The target is a bacterial UVR domain-containing protein.

Target sequence: MIKTMADSLLLLQLEKEIALLLLDKLEDLEITPERAAQIARFILHSLPDGINDEQISAIIPKLDDTFTELSGIVHQHLVCYEQKNKEITLDNVRELMQQKNFQQASELMKKYLEKKI

Starting nanobody, numbered sequentially along the chain: QVQLVETGGGLVQAGGSLRLSCAASGNISSINYAGWYRQAPGKQRELVAAIFDDGSTDYADSVQGRFTISRDNAKNAVYLQMNSLTPEDTAVYFCNAIIINYGEPPGLFSYWGQGTQVTVSS

In silico complex, binder last:
């Protein structure tokens, strides 16, 4: 159980990206070690072990409300999430079109475009 | 609907004390993270003190030993006791409270107060 929850690639990738961000900013003297520690503790508290990808995705969009240093990571997550959803939708549309289910393919594309808005 | 109300700011002489209060209202679960931030004119907003739901705290180096953050979960309130104040502590102080719902619907909800002025005269 714990290994399955710790196997969340999204959480592990996010934590690594934040750690690298903090190291880069420390090396460039853009933040103090004190500030970096404050951000790190906030992240570990906000994204504890055992949460699932749905919970993580619901929390990420607001992480930079308190610490604006996180804005780039929040933005990149949203872009990657949209790209993943787009690719999944296109694969499903392609499959439906090969089955000659053109009305269903059109509805799937419409649903995807409404979700973006 | 969570609303934050800060009180306790004002004018005080150097060496004096103030106690800031931040009360959360509305129908809320437990606050996961709360903090006091300050912003002096022409400067960036900085974290002064934070308190987590496990009771652990963080303080800015500039206030360590002089300021104490605390919370009262029954009242949904957060406090900042500020002692040995100096003119460099002059700023608008903001309360931030974060509620994280891991259930339904999942999400992070961040609330800020309007700020309270603290002015320390020499």
């Amino acid at each position: 159980m714990i290994k399955t929850m710790a196997d969340s690639l999204l959480l592990l990738q996010l934590e690594k990206e934040i750690a690298l961000l903090l190291l880069d900013k420390l090396e460039d003297l853009e933040i103090t070690p004190e500030r970096a520690a404050q951000i790190a503790r906030f992240i570990l508290h906000s994204l504890p072990d055992g949460i699932n990808d749905e919970q993580i995705s619901a929390i990420i969009p607001k992480l930079d409300d308190t610490f604006t240093e996180l804005s780039g990571i929040v933005h990149q997550h949203l872009v990657c999430y949209e790209q993943k959803n787009k690719e999944i939708t296109l694969d499903n549309v392609r499959e439906l079109m090969q089955q000659k289910n053109f009305q269903q393919a059109s509805e799937l594309m419409k649903k995807y475009l409404e979700k973006k808005i | 609907q969570v609303q934050l109300v800060e009180t306790g700011g004002g004018l005080v002489q150097a060496g004096g004390s103030l106690r800031l209060s931040c009360a959360a209202s509305g129908n809320i679960s437990s606050i996961n993270y709360a903090g006091w931030y300050r912003q002096a004119p022409g400067k960036q907003r900085e974290l002064v003190a934070a308190i987590f739901d496990d009771g652990s705290t963080d303080y800015a180096d500039s206030v360590q030993g002089r300021f104490t953050i605390s919370r009262d979960n029954a009242k949904n309130a957060v406090y900042l006791q500020m002692n040995s104040l100096t003119p460099e502590d002059t700023a608008v102080y903001f309360c931030n409270a974060i509620i994280i719902n891991y259930g339904e619907p999942p999400g992070l909800f961040s609330y800020w107060g309007q700020g309270t002025q603290v002015t320390v005269s020499s």

All structures and outcomes here come from computation, and none was measured by experiment.

## Mutant 1

Problem: The nanobody receives Tyr59 to Ile in CDR2, plus Ile100 to Leu and Leu108 to Phe in CDR3. On the target, Tyr59 grazes Glu34, Ile100 rests on Ser46 and Ile59, and Leu108 meets Ile59 and Lys62. Is this mutant predicted to outperform the starting design?

Solution: No, it underperforms badly and has no reliable pose. Any of the three could be responsible, and the start remains the working design.

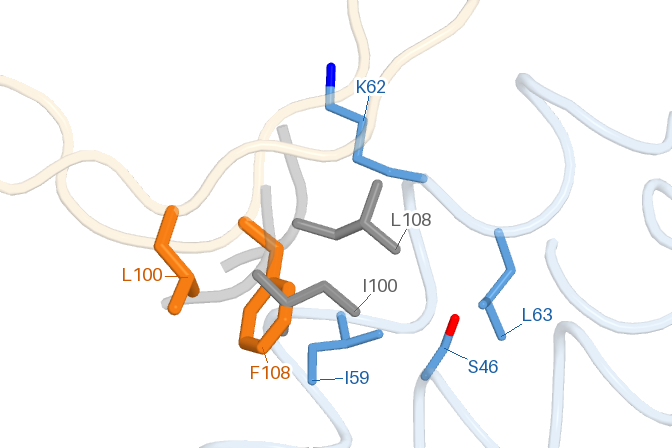
Leu108 to Phe and Ile100 to Leu, overlaid on the earlier pose near target Ser46, Ile59 and Lys62, with old side chains gray, new ones orange and target residues blue. Each close-up shows one of several predicted models, with close polar atoms joined by dashes; a bond that most other predictions lack is treated as absent in the text.

## Mutant 2

Problem: CDR3 receives Tyr102 to Phe, Pro106 to Gly and Leu108 to Val. Tyr102 lies against target Pro48, Ile51 and Ile59 and hydrogen-bonds to Ser46 and Gln55. Pro106 covers Ala58, and Leu108 meets Ile59 and Lys62. Where does this mutant stand in predicted binding?

Solution: Far behind the working design, without a dependable pose. Losing a hydroxyl, loop rigidity or hydrophobic reach could each contribute.

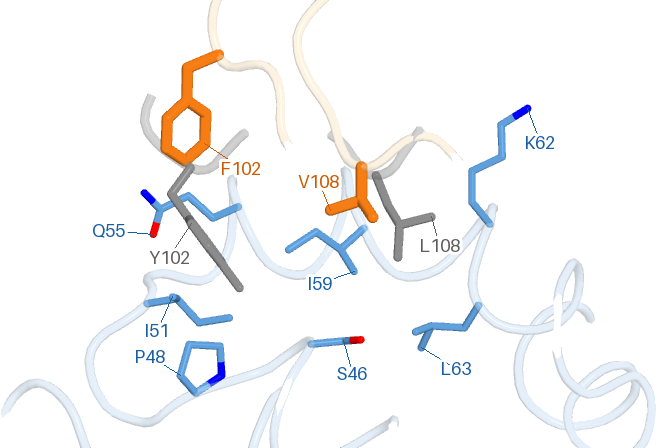
Tyr102 to Phe and Leu108 to Val, overlaid on the earlier pose near target Ser46, Pro48, Ile59 and Lys62.

## Mutant 3

Problem: Ile100 sits against target Ser46 and Ile59. How would Ile100 to Leu alone change the modelled interaction?

Solution: It would weaken it greatly, leaving no trustworthy pose. The two residues are isomers, so the site or the loop probably needs isoleucine's beta-branched shape. This replacement could suffice to explain mutant 1.

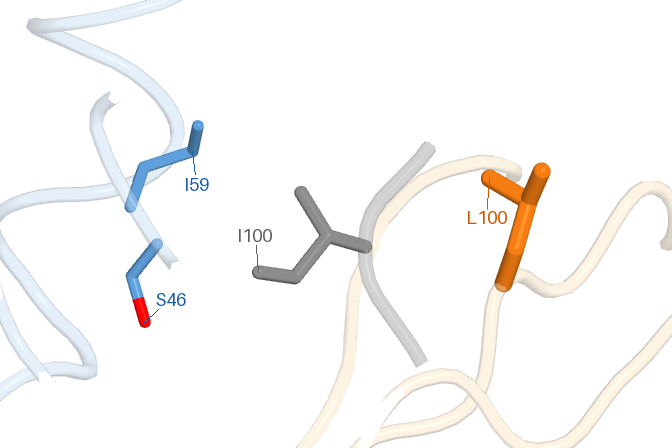
Ile100 to Leu, overlaid on the earlier pose near target Ser46 and Ile59.

## Mutant 4

Problem: Asp53 in CDR2 hydrogen-bonds to target His45. Is Asp53 to Ser enhancing, neutral or detrimental for predicted affinity?

Solution: Enhancing, and this becomes the working design. Ser53 has no lasting target contact, but Tyr102 gains a hydrogen bond to the His45 backbone. The smaller residue may let the loops settle better, even though nanobody Glu104 now approaches the like-charged target Glu54.

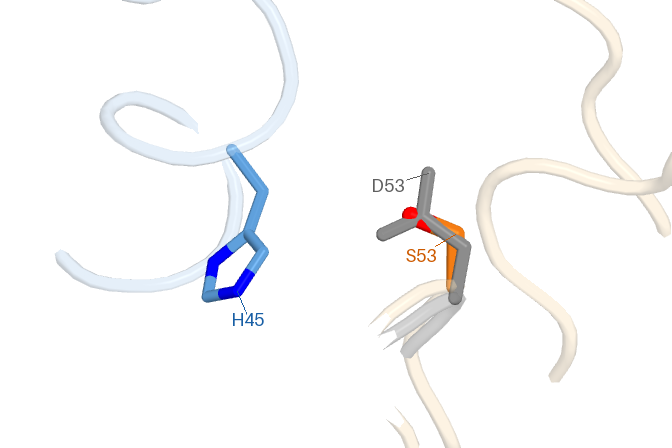
Asp53 to Ser beside target His45.

## Mutant 5

Problem: Ser56 in CDR2 hydrogen-bonds to target Arg41. With Ser56 to Trp, is predicted binding worse than the working design's?

Solution: Yes, it is worse. Tryptophan lies against Arg41 but gives up the hydrogen bond, and the added packing apparently does not compensate.

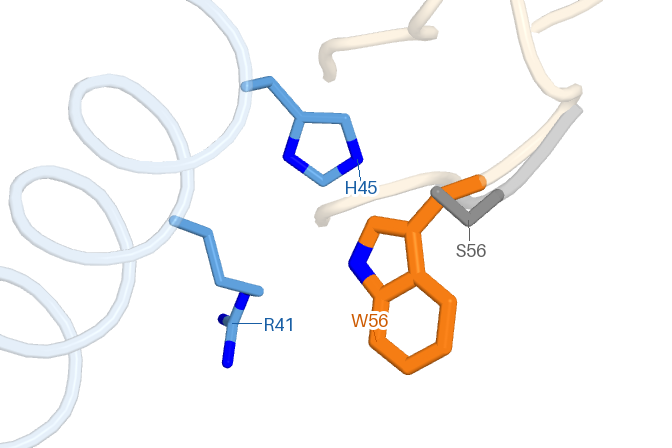
Ser56 to Trp beside target Arg41 and His45.

## Mutant 6

Problem: Pro106 now rests on target Glu54, Gln55 and Ala58. Is Pro106 to Asn expected to outperform the working design?

Solution: No, it falls far short, with no reliable pose. Proline probably both shapes CDR3 and fits closely against this helix, which a flexible, polar residue cannot reproduce.

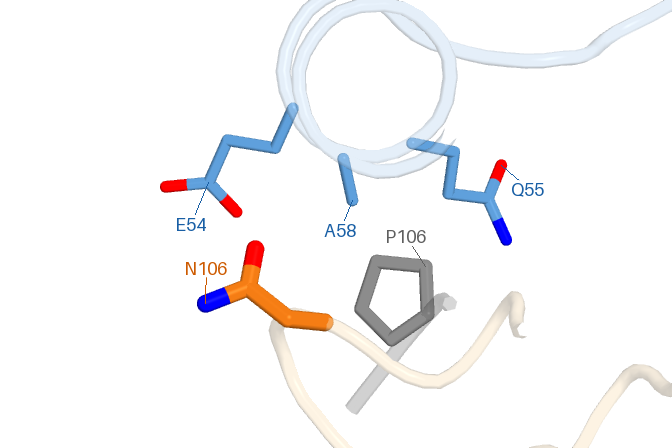
Pro106 to Asn beside target Glu54, Gln55 and Ala58.

## Mutant 7

Problem: This mutant combines Tyr33 to Leu in CDR1, Tyr59 to Phe and Glu104 to Ser. On the target, Tyr33 contacts Phe42 and Thr66, Tyr59 brushes Glu34 and Gln38, and Glu104 lies near Glu54. Where does it rank in predicted binding?

Solution: Behind the working design, and its pose is uncertain. Losing the aromatic ring against Phe42 may outweigh any relief of charge repulsion, but the replacements cannot be separated.

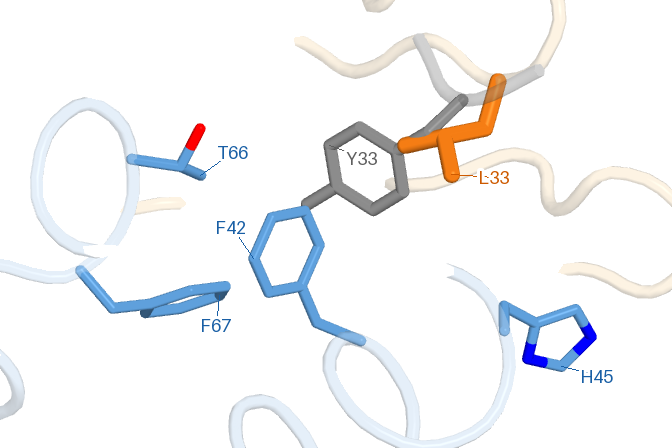
Tyr33 to Leu, overlaid on the earlier pose near target Phe42 and Thr66.

## Mutant 8

Problem: Tyr102 touches target Pro48, Ile51 and Ile59, and hydrogen-bonds to the His45 and Ser46 backbone and, through its own backbone, to Gln55. What would Tyr102 to Val do to the modelled interaction?

Solution: It would weaken it sharply, and no convincing pose emerges. Valine is probably too short to fill this hydrophobic site, and it has no hydroxyl to offer the target backbone.

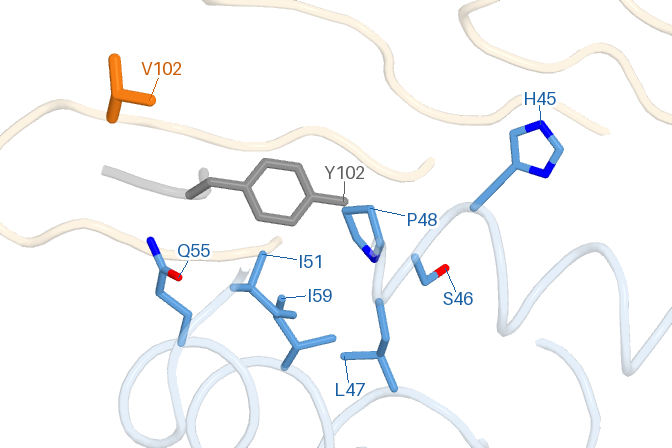
Tyr102 to Val, overlaid on the earlier pose near target His45, Ser46, Pro48, Ile51 and Ile59.

## Mutant 9

Problem: Ile98 in CDR3 leans on target Phe42. Is the predicted effect of Ile98 to Val enhancing, neutral or detrimental?

Solution: Enhancing, so Val98 joins Ser53 in the working design. Valine only skims Phe42 and Thr66, and the contacts do not explain the gain. Removing one carbon may ease crowding.

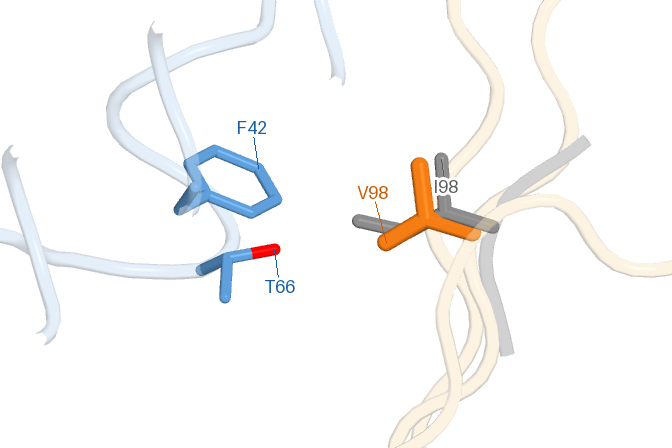
Ile98 to Val beside target Phe42 and Thr66.

## Mutant 10

Problem: CDR3 receives Asn96 to Tyr, Glu104 to Pro and Leu108 to Met. Asn96 hydrogen-bonds to target Thr66, Glu104 now has no consistent contact, and Leu108 meets Ile59 and Lys62. Is this mutant predicted to bind worse than the working design?

Solution: No, it is better, and all three are carried forward. Tyr96 keeps the hydrogen bond and adds packing on Thr66, while Pro104 stays clear of the target. Met108 retains leucine's partners, also reaches Phe42 and Leu63, and bonds through its backbone to Lys62.

Elsewhere, nanobody Asp54 and Asp58 gain packing on His45 and Gln38, while Leu47, Asp61 and Ser110 each lose a contact. Broader hydrophobic coverage plausibly helps, though no single replacement can be credited.

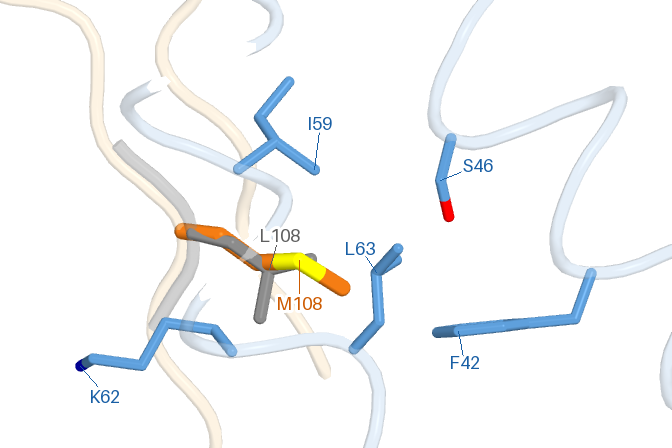
Leu108 to Met among target Phe42, Ile59, Lys62 and Leu63.

## Mutant 11

Problem: Gly107 in CDR3 only grazes target Ala58. Does Gly107 to Tyr outperform the working design in predicted binding?

Solution: No, it is on par and is not kept. Tyrosine likewise just grazes Ala58, and nanobody Ser110 loses a hydrogen bond to target Asp65. The ring seems to find nothing to engage.

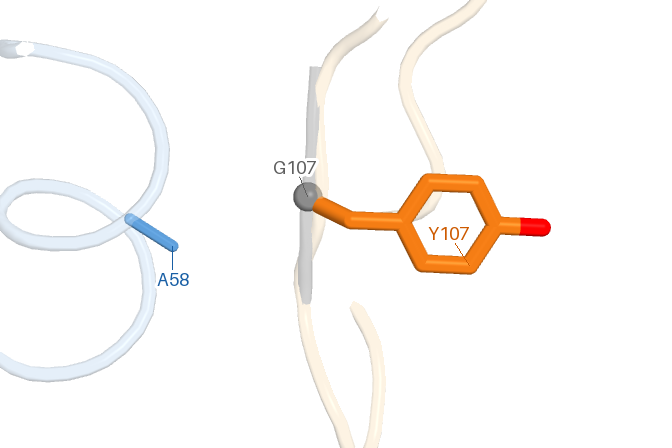
Gly107 to Tyr beside target Ala58.

## Mutant 12

Problem: This mutant has Phe52 to Leu and Asp54 to Tyr in CDR2, plus Tyr102 to Trp. Phe52 covers target Arg41, Phe42 and His45, Asp54 packs against and hydrogen-bonds to His45, and Tyr102 occupies its site by Pro48. Where does it stand in predicted binding?

Solution: Far behind the working design. Leu52 misses Phe42, Tyr54 touches His45 without a hydrogen bond, and Trp102 keeps its packing but loses the bonds to the His45 and Ser46 backbone. Together these losses probably outweigh a new hydrogen bond from nanobody Asn32 to Ser46.

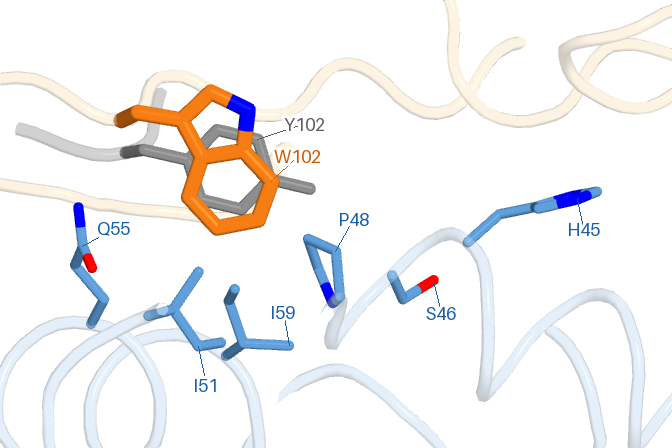
Tyr102 to Trp among target His45, Ser46, Pro48, Ile51 and Ile59.

## Mutant 13

Problem: Phe52 covers target Arg41, Phe42 and His45, Tyr102 lies by Pro48 and Ile51, and Pro106 rests on Glu54, Gln55 and Ala58. How would Phe52 to Gln, Tyr102 to Ile and Pro106 to Met change the modelled interaction?

Solution: They would weaken it severely, leaving no credible pose. This fits the earlier single replacements at 102 and 106, although the share of Gln52 is unknown.

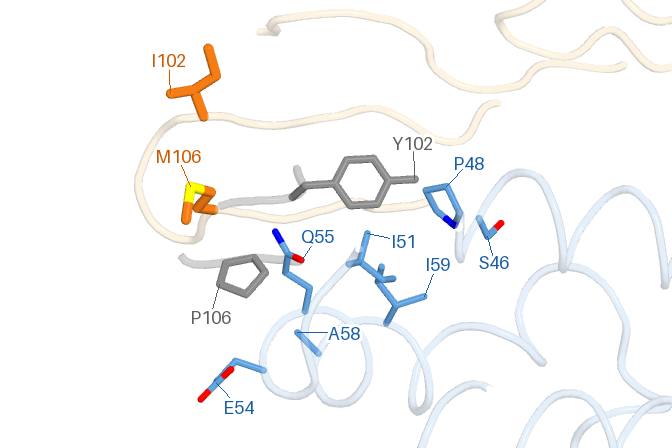
Tyr102 to Ile and Pro106 to Met, overlaid on the earlier pose near target Pro48, Ile51, Gln55 and Ala58.

## Mutant 14

Problem: Gly107 makes glancing contact with target Ala58. Is Gly107 to Asn enhancing, neutral or detrimental for predicted affinity?

Solution: Neutral, so glycine stays. Asparagine makes the same faint contact, and Met108 loses its packing on target Leu63. As with tyrosine, a side chain here appears to add little.

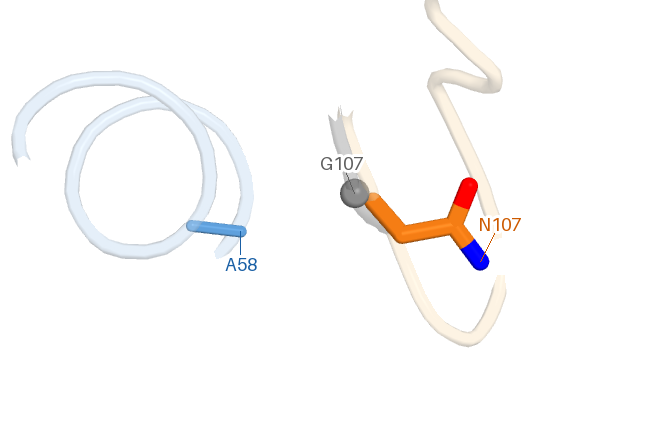
Gly107 to Asn beside target Ala58.

## Mutant 15

Problem: This mutant carries Tyr33 to Arg, Gly107 to His and Met108 to Phe. On the target, Tyr33 contacts Phe42 and Thr66, Gly107 skims Ala58, and Met108 spans Phe42, Ile59, Lys62 and Leu63. Is its predicted binding worse than the working design's?

Solution: Yes, much worse, and the nanobody adopts a different pose. Arg33 hydrogen-bonds to target Thr89 and Asn92, His107 brushes Lys84, and Phe108 meets Tyr81, Lys84, Asn85 and Ile88. A charge and a rigid ring may both fit poorly around Phe42, but neither is tested alone.

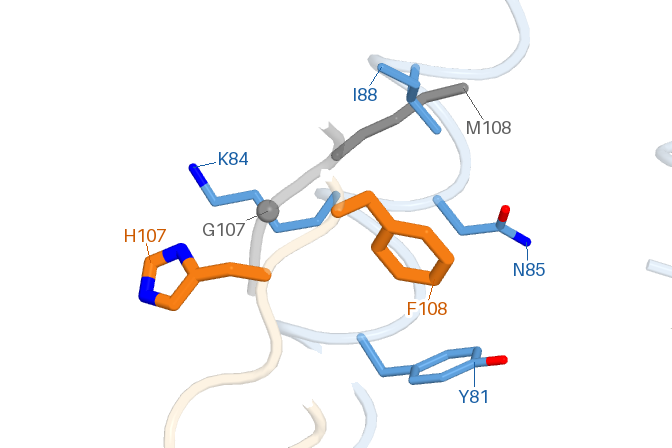
Met108 to Phe and Gly107 to His near target Tyr81, Lys84, Asn85 and Ile88, with the old binder overlaid on the new pose.

## Mutant 16

Problem: Asp54 packs against and hydrogen-bonds to target His45. Is Asp54 to Gln expected to outperform the working design?

Solution: No, the two are about level, and aspartate stays. Glutamine preserves the hydrogen bond, which suggests that a negative charge is not required here.

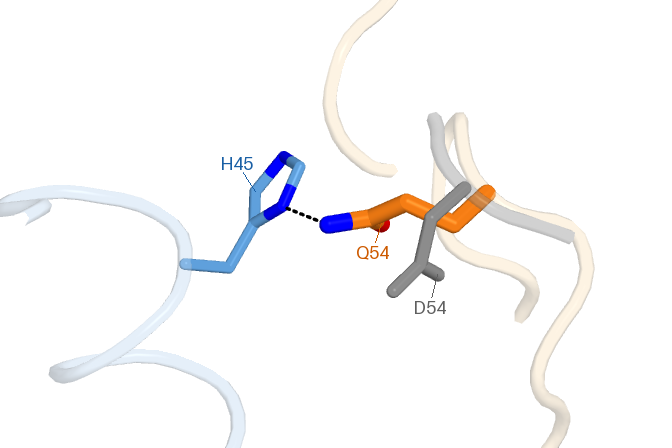
Asp54 to Gln beside target His45.

## What the predictions favor

The best design is mutant 10, which carries Asp53 to Ser, Asn96 to Tyr, Ile98 to Val, Glu104 to Pro and Leu108 to Met. Its predicted binding is far better than the start's, with moderate confidence in the modelled interface.

Final sequence: QVQLVETGGGLVQAGGSLRLSCAASGNISSINYAGWYRQAPGKQRELVAAIFSDGSTDYADSVQGRFTISRDNAKNAVYLQMNSLTPEDTAVYFCYAVIINYGPPPGMFSYWGQGTQVTVSS

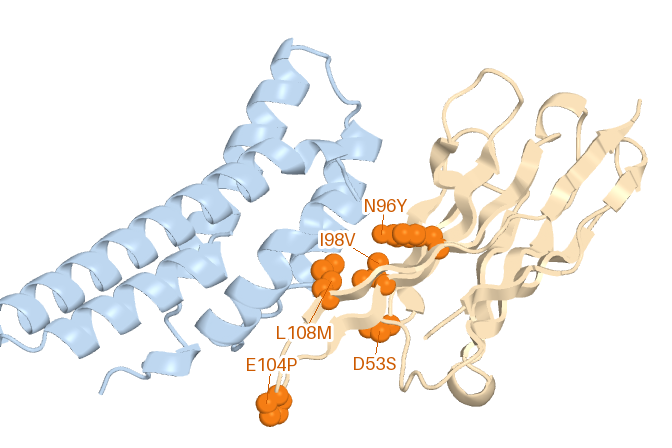
The final complex, with the target pale blue, the nanobody pale orange and side chains that differ from the start as orange spheres.

The predictions favor a closely fitted CDR3 over the target's hydrophobic surface. Tyr102 supplies a ring for target Pro48, Ile51 and Ile59 and a hydroxyl for the nearby backbone, Ile100 a beta-branched shape against Ile59, and Pro106 a rigid turn over Ala58. Around target Phe42 and Thr66, the best design uses aromatic Tyr33, Phe52 and Tyr96, compact Val98 and flexible Met108, though only the valine is tested singly.

The polar edge suits small or hydrogen-bonding residues: serine at nanobody positions 53 and 56, and aspartate or glutamine at 54 for target His45. Nanobody Asp58, never varied, forms a salt bridge with target Arg41.

The predictions argue against replacing Tyr102 or Pro106, exchanging Ile100 for leucine, or putting bulky tryptophan at 56. Position 107 tolerates tyrosine or asparagine but gains from neither.